Target, a carrier domain of nonribosomal peptide synthetase 2 from Cochliobolus heterostrophus: EQWSKQEEKLRDVMLEALGADHESMSKNTSFYELGMDSISVIGVTQSLKQSGFTKVTTSMILQCPTIRRLAKSLAANS

Starting antibody Fv, heavy-chain and light-chain variable domains: VH: QVQLVQSGAEVRKPGASVKVSCKASGDTSGIYLFSWVRQAPGQGLEWMGSIVLGYGVTAYAQKFQGRVTITADESTSTAYMELSSLRSEDTAIYYCARALVQRYYLDSWGKGTLVTVSS VL: DIQMTQSPSTLSASIGDRVTITCRASEGILKKLAWYQQKPGKAPKLLIYKASSLQSGAPSRFSGSGSGTDFTLTISSLQPDDFATYYCQQYFSKYQTFGGGTKLEIK

Structure prediction before any mutation:
């Protein structure tokens, strides 16, 4: 499984924000399986923006709740 | 270093409603979740629900769904909890507590508000 | 709802003892478990978050461990200030549930 630099950065921020272990997240692991919900997504969005993903929105994360889908969505909006 | 200041003790009759307030003072550099947790005499802690300040997003414990309403006023950094159709078993200390929204663990607590429900 | 079962409900111990309190979740919660200390007449105080991370200002004699469903709080050498009631709390998602508490009493 190969990870781009953006995907690795995204994973690291998401693991920190969701309090999950590195081993628990693949590119296809749903953030919902790691406890993300309609409240915590607000904080996750803030963490991502603070890490340089300034165009991310709560809607984008909720609709694209895996590293693969979120990274694809972020690349499409750049 | 945040201080959560709760409104004073309340006495109510069964069937009435009560509204408790919780005002945060201090640095608010993050996005915060306010949670309401009650403790009946001699009993443990019971989470009732939470609200995200400034966003109005709430969650409620299933036990209190339909009886509890949690609101907030972002301009005053104040959260409110209203509990309706009061019963004697609702006599408890009602705590407010705060967390950064993505973390959920409650690192700041108010001193509690005693609500007594008696006939 | 995720139920949290805490044991023992009451524990008697002497100053200097090593004390262990356990907490079990009815479903996996990863490491999203907090421990709180509560003294009579006072609000709870956060001790441990993320199962094992010590809160700023908490004494280093407190430690936590566990992941998934089984968690422990350990006090390595009990001090007079540690006689209190301890609660675990899961925060896997927006629904927050507490264990029933463990009252730690002087022997």
């Amino acid at each position: 499984e190969q990870w781009s630099k953006q995907e690795e950065k995204l994973r690291d921020v998401m693991l920190e924000a969701l309090g999950a272990d590195h081993e628990s997240m693949s590119k296809n692991t749903s953030f919902y399986e790691l406890g993300m919900d309609s409240i915590s997504v607000i904080g996750v969005t803030q963490s991502l923006k603070q890490s340089g993903f300034t165009k991310v929105t709560t809607s984008m994360i909720l609709q694209c709740p895996t590293i693969r889908r979120l990274a694809k969505s972020l690349a499409a909006n750049s | 270093q945040v201080q959560l200041v709760q409104s004073g003790a309340e006495v109510r009759k069964p069937g009435a409603s009560v509204k408790v307030s919780c005002k945060a003072s201090g640095d608010t550099s993050g996005i915060y979740l306010f949670s309401w947790v009650r403790q009946a005499p001699g009993q443990g802690l019971e989470w009732m629900g939470s609200i995200v300040l400034g966003y109005g997003v709430t969650a409620y414990a299933q036990k209190f769904q339909g009886r509890v309403t949690i609101t907030a006023d972002e301009s005053t950094s104040t959260a409110y909890m209203e509990l309706s159709s009061l019963r004697s078993e609702d006599t408890a200390i009602y705590y407010c507590a705060r967390a950064l929204v993505q973390r959920y663990y409650l690192d700041s607590w108010g001193k509690g508000t005693l609500v007594t429900v008696s006939s | 709802d995720i139920q949290m079962t805490q044991s023992p409900s009451t524990l008697s111990a002497s100053i200097g003892d090593r004390v262990t309190i356990t907490c079990r979740a009815s479903e996996g919660i990863l490491k999203k478990l907090a421990w709180y200390q509560q003294k009579p007449g006072k609000a709870p105080k956060l001790l441990i978050y993320k199962a094992s991370s010590l809160q700023s200002g908490a004494p280093s004699r407190f430690s936590g461990s566990g992941s998934g469903t089984d968690f422990t709080l350990t006090i390595s050498s009990l001090q007079p200030d540690d006689f209190a009631t301890y609660y675990c709390q899961q925060y896997f998602s927006k629904y927050q549930t507490f264990g029933g508490g463990t009252k730690l009493e002087i022997k």

The site includes the target's helical residues I39, S40, I42, G43 and Q46, the loop residues G35, D37 and S38, and a neighboring patch around E16, L18 to D21, S24 and L34. Antibody residues are marked heavy-chain or light-chain and numbered sequentially along each chain. All structures are modeled, and every statement about binding is a prediction drawn from those models rather than a measurement.

## Mutant 1

What do heavy-chain F34->Y and Y104->R do to the starting design? Predicted affinity rises, and both are carried forward in the running best. In CDR-H3, Y104 lay against target I39 and S40 and hydrogen-bonded to D37 and the S40 backbone. R104 instead forms a salt bridge with D37 and bonds to the G35 backbone. Position 34 makes no lasting target contact either way. The charge pairing may explain the gain, but neither substitution is tested alone.

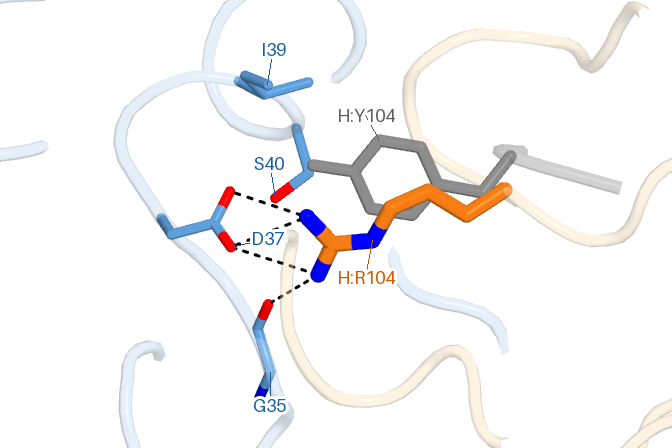
Heavy-chain Y104->R beside target G35, D37, I39 and S40, with the old side chain gray, the new one orange and target residues blue. The close-ups each come from a single predicted structure, whose polar contacts are dashed; the text counts only contacts that most of the models share.

## Mutant 2

How does heavy-chain A59->V fare with light-chain L30->D? The pair is expected to hurt and is dropped. Light-chain L30 rested against target L34, which D30 only grazes. Heavy-chain 59 loses its faint touch on I39, and heavy-chain V57 loses I42. A carboxylate is a poor partner for leucine, though either substitution could be responsible.

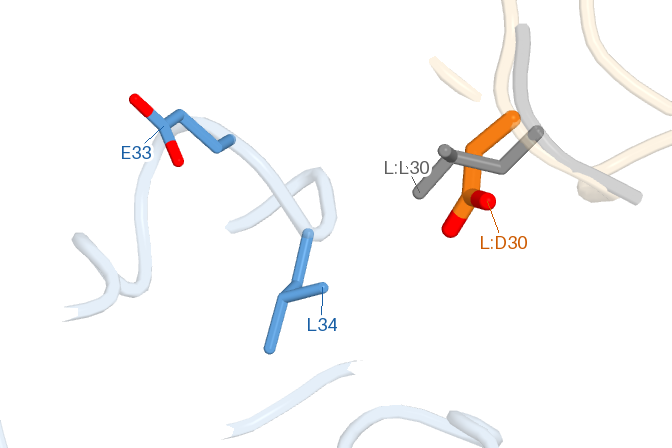
Light-chain L30->D near target E33 and L34.

## Mutant 3

What follows from heavy-chain R104->L? This mutant is predicted to bind better and becomes the running best. Leucine gives up the salt bridge to target D37 and the bond to G35, and lies against S40. Nearby, heavy-chain V57 gains S38 and V101 trades I39 for I42 and G43, while heavy-chain I31 loses I42 and Q102 loses A17. The salt bridge is evidently dispensable, and a smaller, uncharged side chain may let the loops settle more favorably.

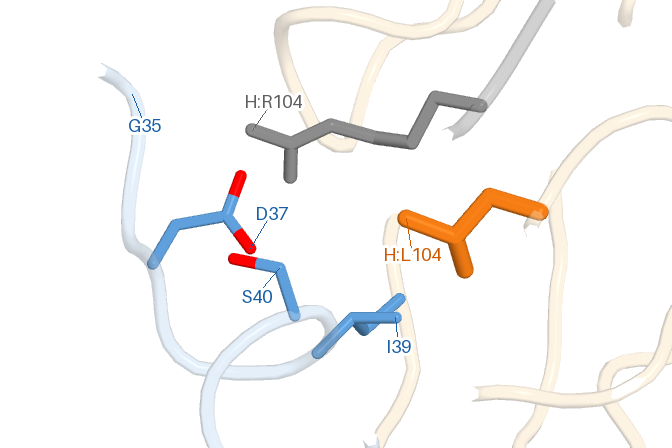
Heavy-chain R104->L with target G35, D37, I39 and S40.

## Mutant 4

Does light-chain F92->Y change anything? Predicted affinity holds about level, so F92 stays. Both rings cover target L34 and G35, and tyrosine adds a hydrogen bond to the G35 backbone. That bond may merely replace one with water.

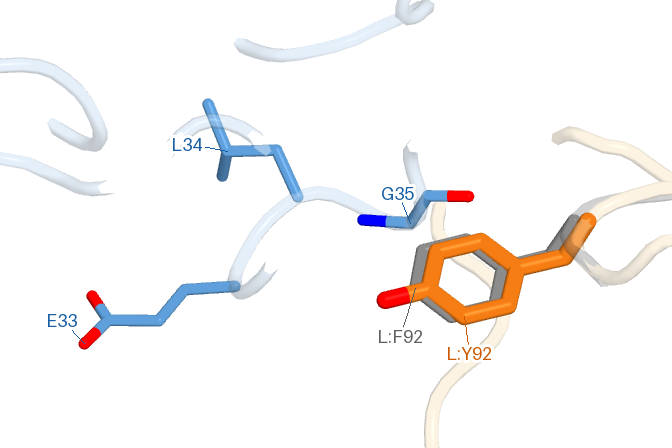
Light-chain F92->Y beside target E33, L34 and G35.

## Mutant 5

What about heavy-chain I31->R with V57->L? The predicted effect is negative, and neither is kept. Heavy-chain I31 sat against target Q46, whereas arginine just brushes I42 and Q46. In CDR-H2, V57 touched S38 and I42, but leucine retains only I42. Heavy-chain Q102 also loses a hydrogen bond to Q50. Looser packing at either substituted position could account for the decline.

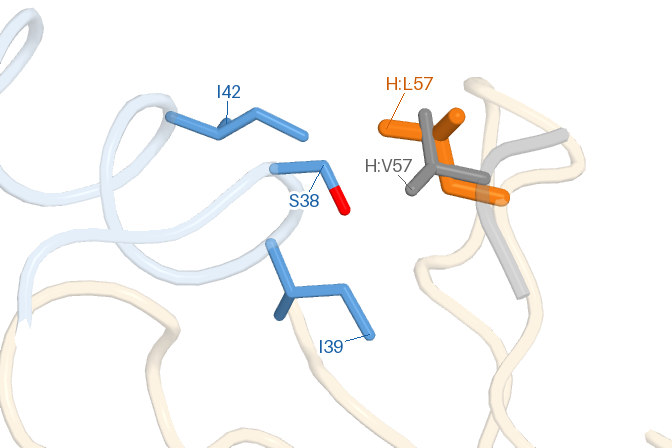
Heavy-chain V57->L with target S38, I39 and I42.

## Mutant 6

How does heavy-chain Y55->Q compare? It is predicted to bind about as well, leaving the running best unchanged. Glutamine leans on target I42 as tyrosine did, so this contact appears not to require a ring.

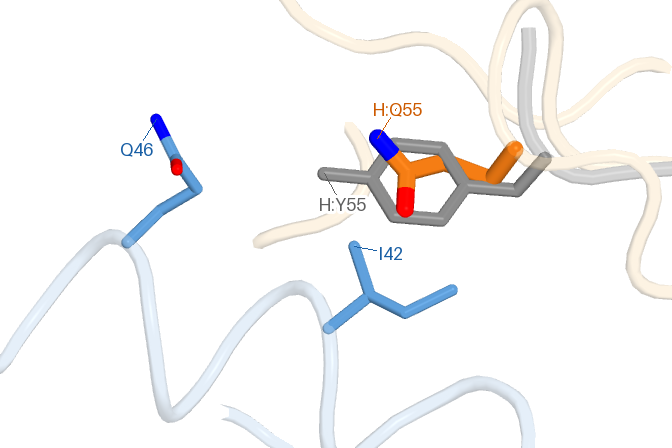
Heavy-chain Y55->Q near target I42 and Q46.

## Mutant 7

And heavy-chain Y55->R? The predicted effect is neutral, and Y55 remains. Arginine also reaches target I42, while the bond from heavy-chain Q102 to Q50 disappears at no clear cost. Tyrosine, glutamine and arginine all have nonpolar carbons to offer I42, which may be enough.

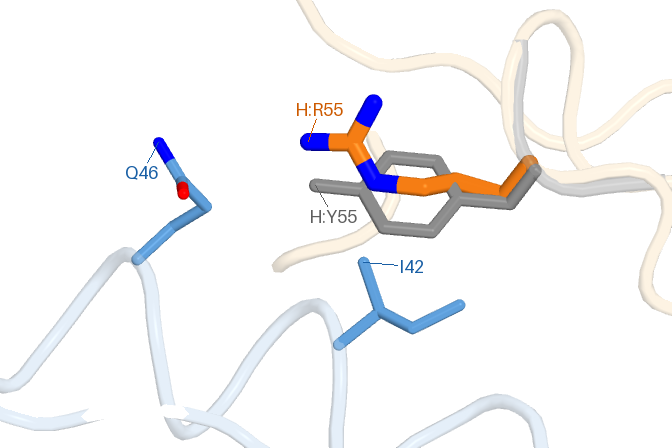
Heavy-chain Y55->R near target I42 and Q46.

## Mutant 8

What happens when light-chain F92->Y is joined by Q96->L? Predicted affinity scarcely moves, and neither is adopted. Y92 keeps the phenylalanine's contacts with target L34 and G35 and bonds to the backbones of E33 and G35. Position 96 never engages the target steadily. Once more, added hydrogen bonds bring no evident gain.

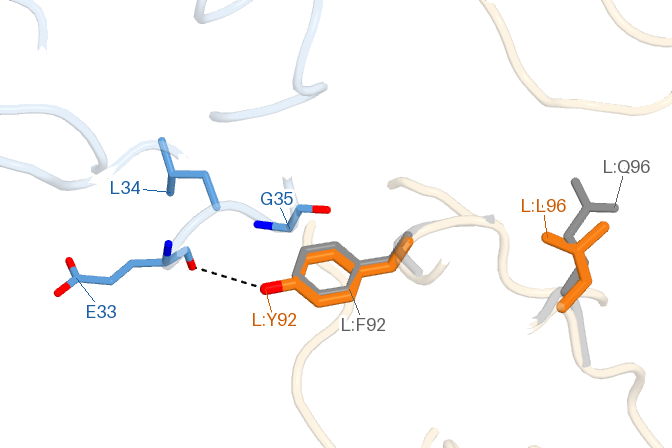
Light-chain F92->Y and Q96->L with target E33, L34 and G35.

## Mutant 9

What is the effect of light-chain K31->P? It is expected neither to help nor to hurt, so K31 stays. This CDR-L1 lysine paired with target D21 in the starting design, but in the running best it only skims G19, as does proline. There seems to be little to lose.

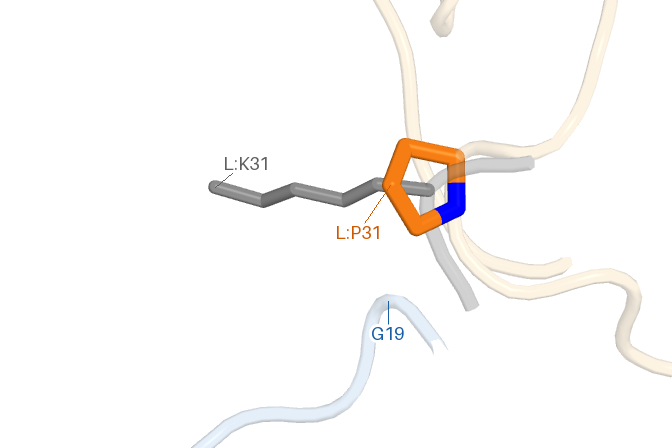
Light-chain K31->P near target G19.

## Mutant 10

How do light-chain L30->F and K32->V fare together? They are predicted to boost binding and enter the running best. Light-chain L30 by now touched target A20, whereas phenylalanine spreads across G19, A20, D21, S24 and L34. K32 lay against L18 and bonded to its backbone, while valine rests on G19. Heavy-chain Q102 loses its bond to Q50, and L104 loses S40. Broader nonpolar coverage plausibly outweighs these losses, though the two substitutions' shares cannot be separated.

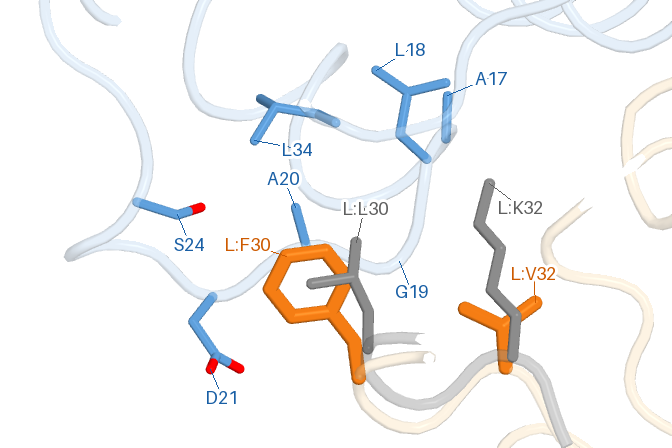
Light-chain L30->F and K32->V with target A17 to D21, S24 and L34.

## Mutant 11

What does heavy-chain L33->M do? Predicted binding is much the same, and L33 is retained. Both hydrophobic side chains meet target I39, so they seem interchangeable. Heavy-chain L104 regains S40 without clear benefit.

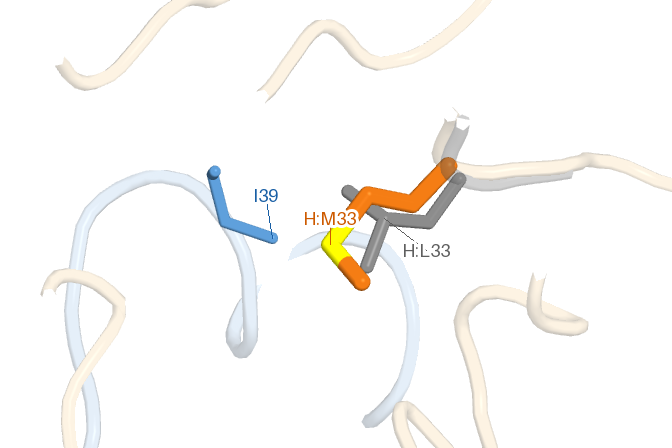
Heavy-chain L33->M beside target I39.

## Mutant 12

What comes of heavy-chain I31->T with light-chain S93->K? The predicted effect is negligible, and the running best stands. Threonine keeps isoleucine's contact with target Q46 and adds a hydrogen bond. Heavy-chain Y55 and Q102 also bond to Q46, and L104 regains S40. Light-chain S93 grazed D37, while lysine lies against G35. The contacts do not explain why these additions yield nothing overall.

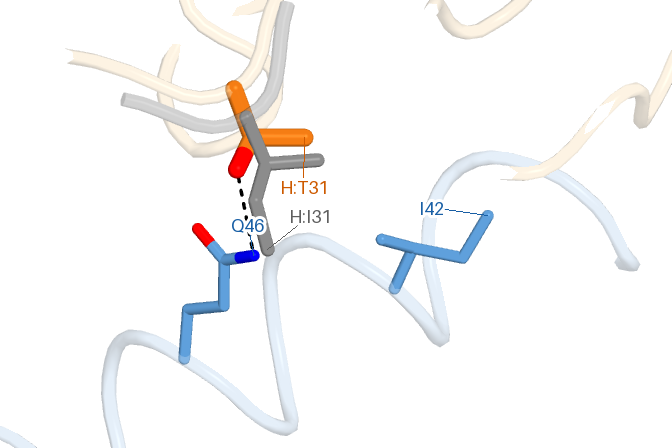
Heavy-chain I31->T near target I42 and Q46.

## Mutant 13

Does heavy-chain V101->I make a difference? Predicted affinity is essentially unchanged, so V101 stays. Both branched side chains cover target I42 and G43, suggesting room for the extra carbon but no reward. Contacts from heavy-chain Q102 to Q50 and L104 to S40 return.

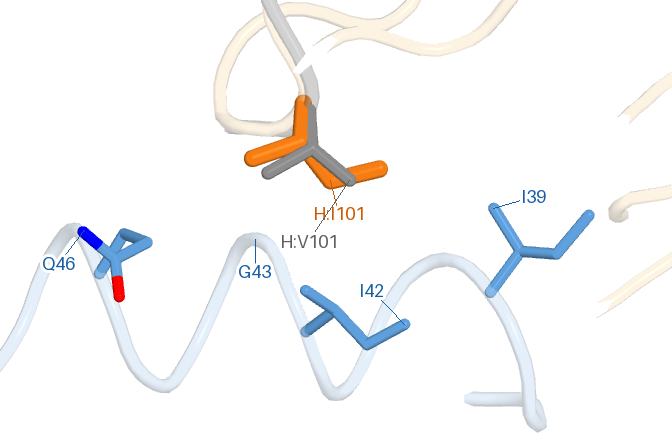
Heavy-chain V101->I with target I39, I42, G43 and Q46.

## Mutant 14

How does heavy-chain V57->L do alongside light-chain S93->D? Predicted affinity falls sharply, and both are discarded. Leucine again keeps target I42 but loses S38, and light-chain F30 loses D21. Light-chain D93, like serine, only brushes target D37, but it brings like charges close and may cause repulsion. V57->L has now appeared in two unfavorable pairs, making it suspect without isolating it.

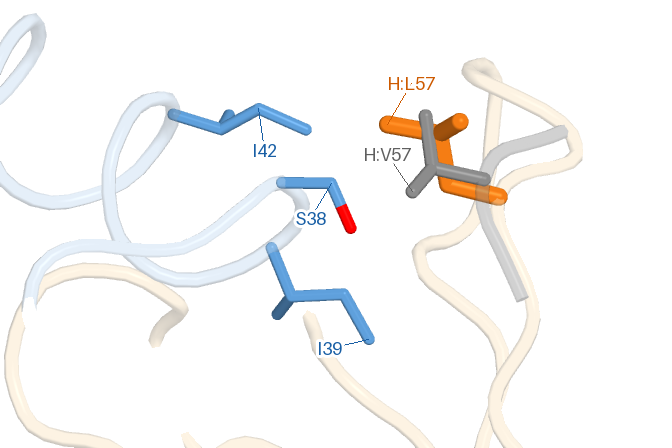
Heavy-chain V57->L beside target S38, I39 and I42.

## Mutant 15

What about light-chain K50->Y with K94->T? The pair is predicted to diminish binding greatly and is not kept. Light-chain K50 formed a salt bridge with target E16, whereas tyrosine lies against G19 and bonds to its backbone. In CDR-L3, K94 ran along D37 and I39 and hydrogen-bonded to S38. Threonine keeps I39 and the bond from its own backbone to D37, and adds another bond to D37, but loses the packing there and the S38 bond. Shorter reach may matter, as may removing two positive charges near acidic residues.

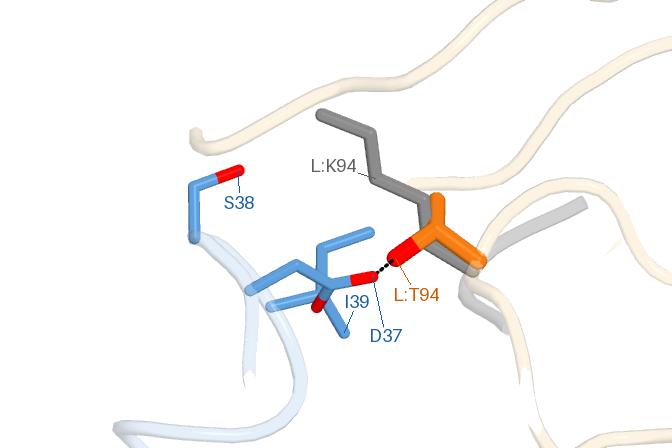
Light-chain K94->T with target D37, S38 and I39.

## Mutant 16

What does light-chain K50->Q do alone? This mutant is predicted to bind comparably, and K50 remains. The salt bridge to target E16 gives way to a faint touch on G19, and heavy-chain L104 regains S40. Losing that bridge is therefore unlikely to explain the previous drop by itself. Suspicion shifts to K94->T, although tyrosine at light-chain 50 could carry its own cost.

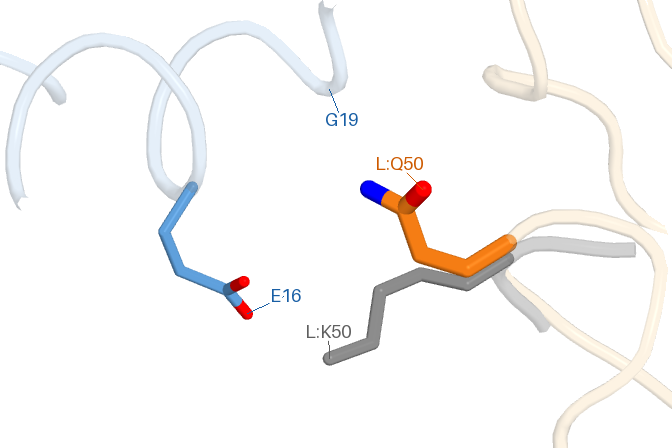
Light-chain K50->Q near target E16 and G19.

## Mutant 17

How does light-chain F92->L compare? Predicted affinity shows no clear shift, so F92 stays. Leucine keeps target G35 but not L34, and light-chain F30 loses S24. An aromatic ring appears optional here.

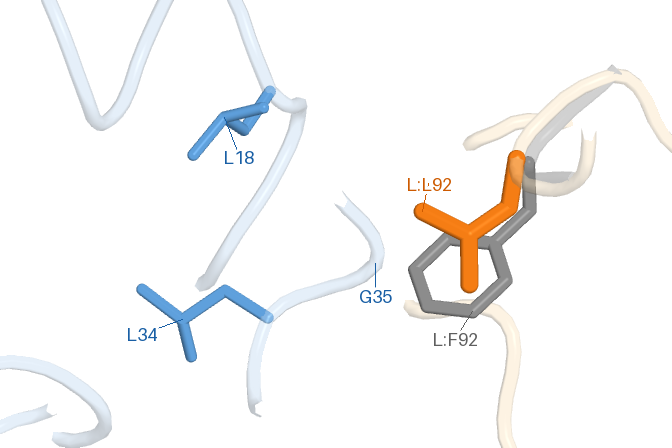
Light-chain F92->L with target L18, L34 and G35.

## The overall best

Mutant 10 is the overall best and is predicted to bind far better than the start, with a confidently modeled interface. It carries heavy-chain F34->Y and Y104->L and light-chain L30->F and K32->V.

Its sequence: VH: QVQLVQSGAEVRKPGASVKVSCKASGDTSGIYLYSWVRQAPGQGLEWMGSIVLGYGVTAYAQKFQGRVTITADESTSTAYMELSSLRSEDTAIYYCARALVQRLYLDSWGKGTLVTVSS VL: DIQMTQSPSTLSASIGDRVTITCRASEGIFKVLAWYQQKPGKAPKLLIYKASSLQSGAPSRFSGSGSGTDFTLTISSLQPDDFATYYCQQYFSKYQTFGGGTKLEIK

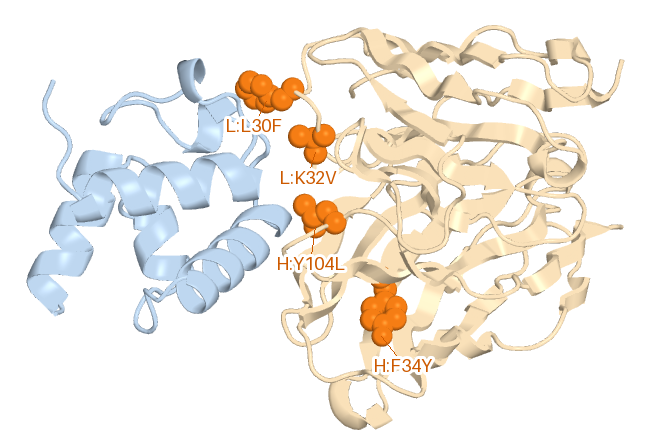
The final complex, with the target pale blue, the antibody pale orange and side chains that differ from the start as orange spheres.

## What this target wants

The predictions favor nonpolar coverage of two areas. Heavy-chain L33, V52, Y55, V57 and V101 gather around target I39 and I42, with I31 at Q46 and Q102 at G43. Methionine serves at heavy-chain 33, isoleucine at 101, and glutamine or arginine at 55, while leucine is preferred to arginine at 104. Across the target's G19 to S24 stretch and L34, the favored pairing is a broad ring at light-chain 30 with a small hydrophobic residue at 32. Light-chain 92 accepts phenylalanine, tyrosine or leucine against G35.

Between these areas, the predictions favor keeping the long lysine at light-chain 94 along target D37 to I39, and the compact valine at heavy-chain 57. They caution against aspartate at light-chain 30 or 93, tyrosine at light-chain 50, arginine at heavy-chain 31 and valine at heavy-chain 59, although all of this evidence comes from paired substitutions. Extra hydrogen bonds to target G35 or Q46 bring no predicted gain, and the salt bridges to E16 and D37 appear dispensable.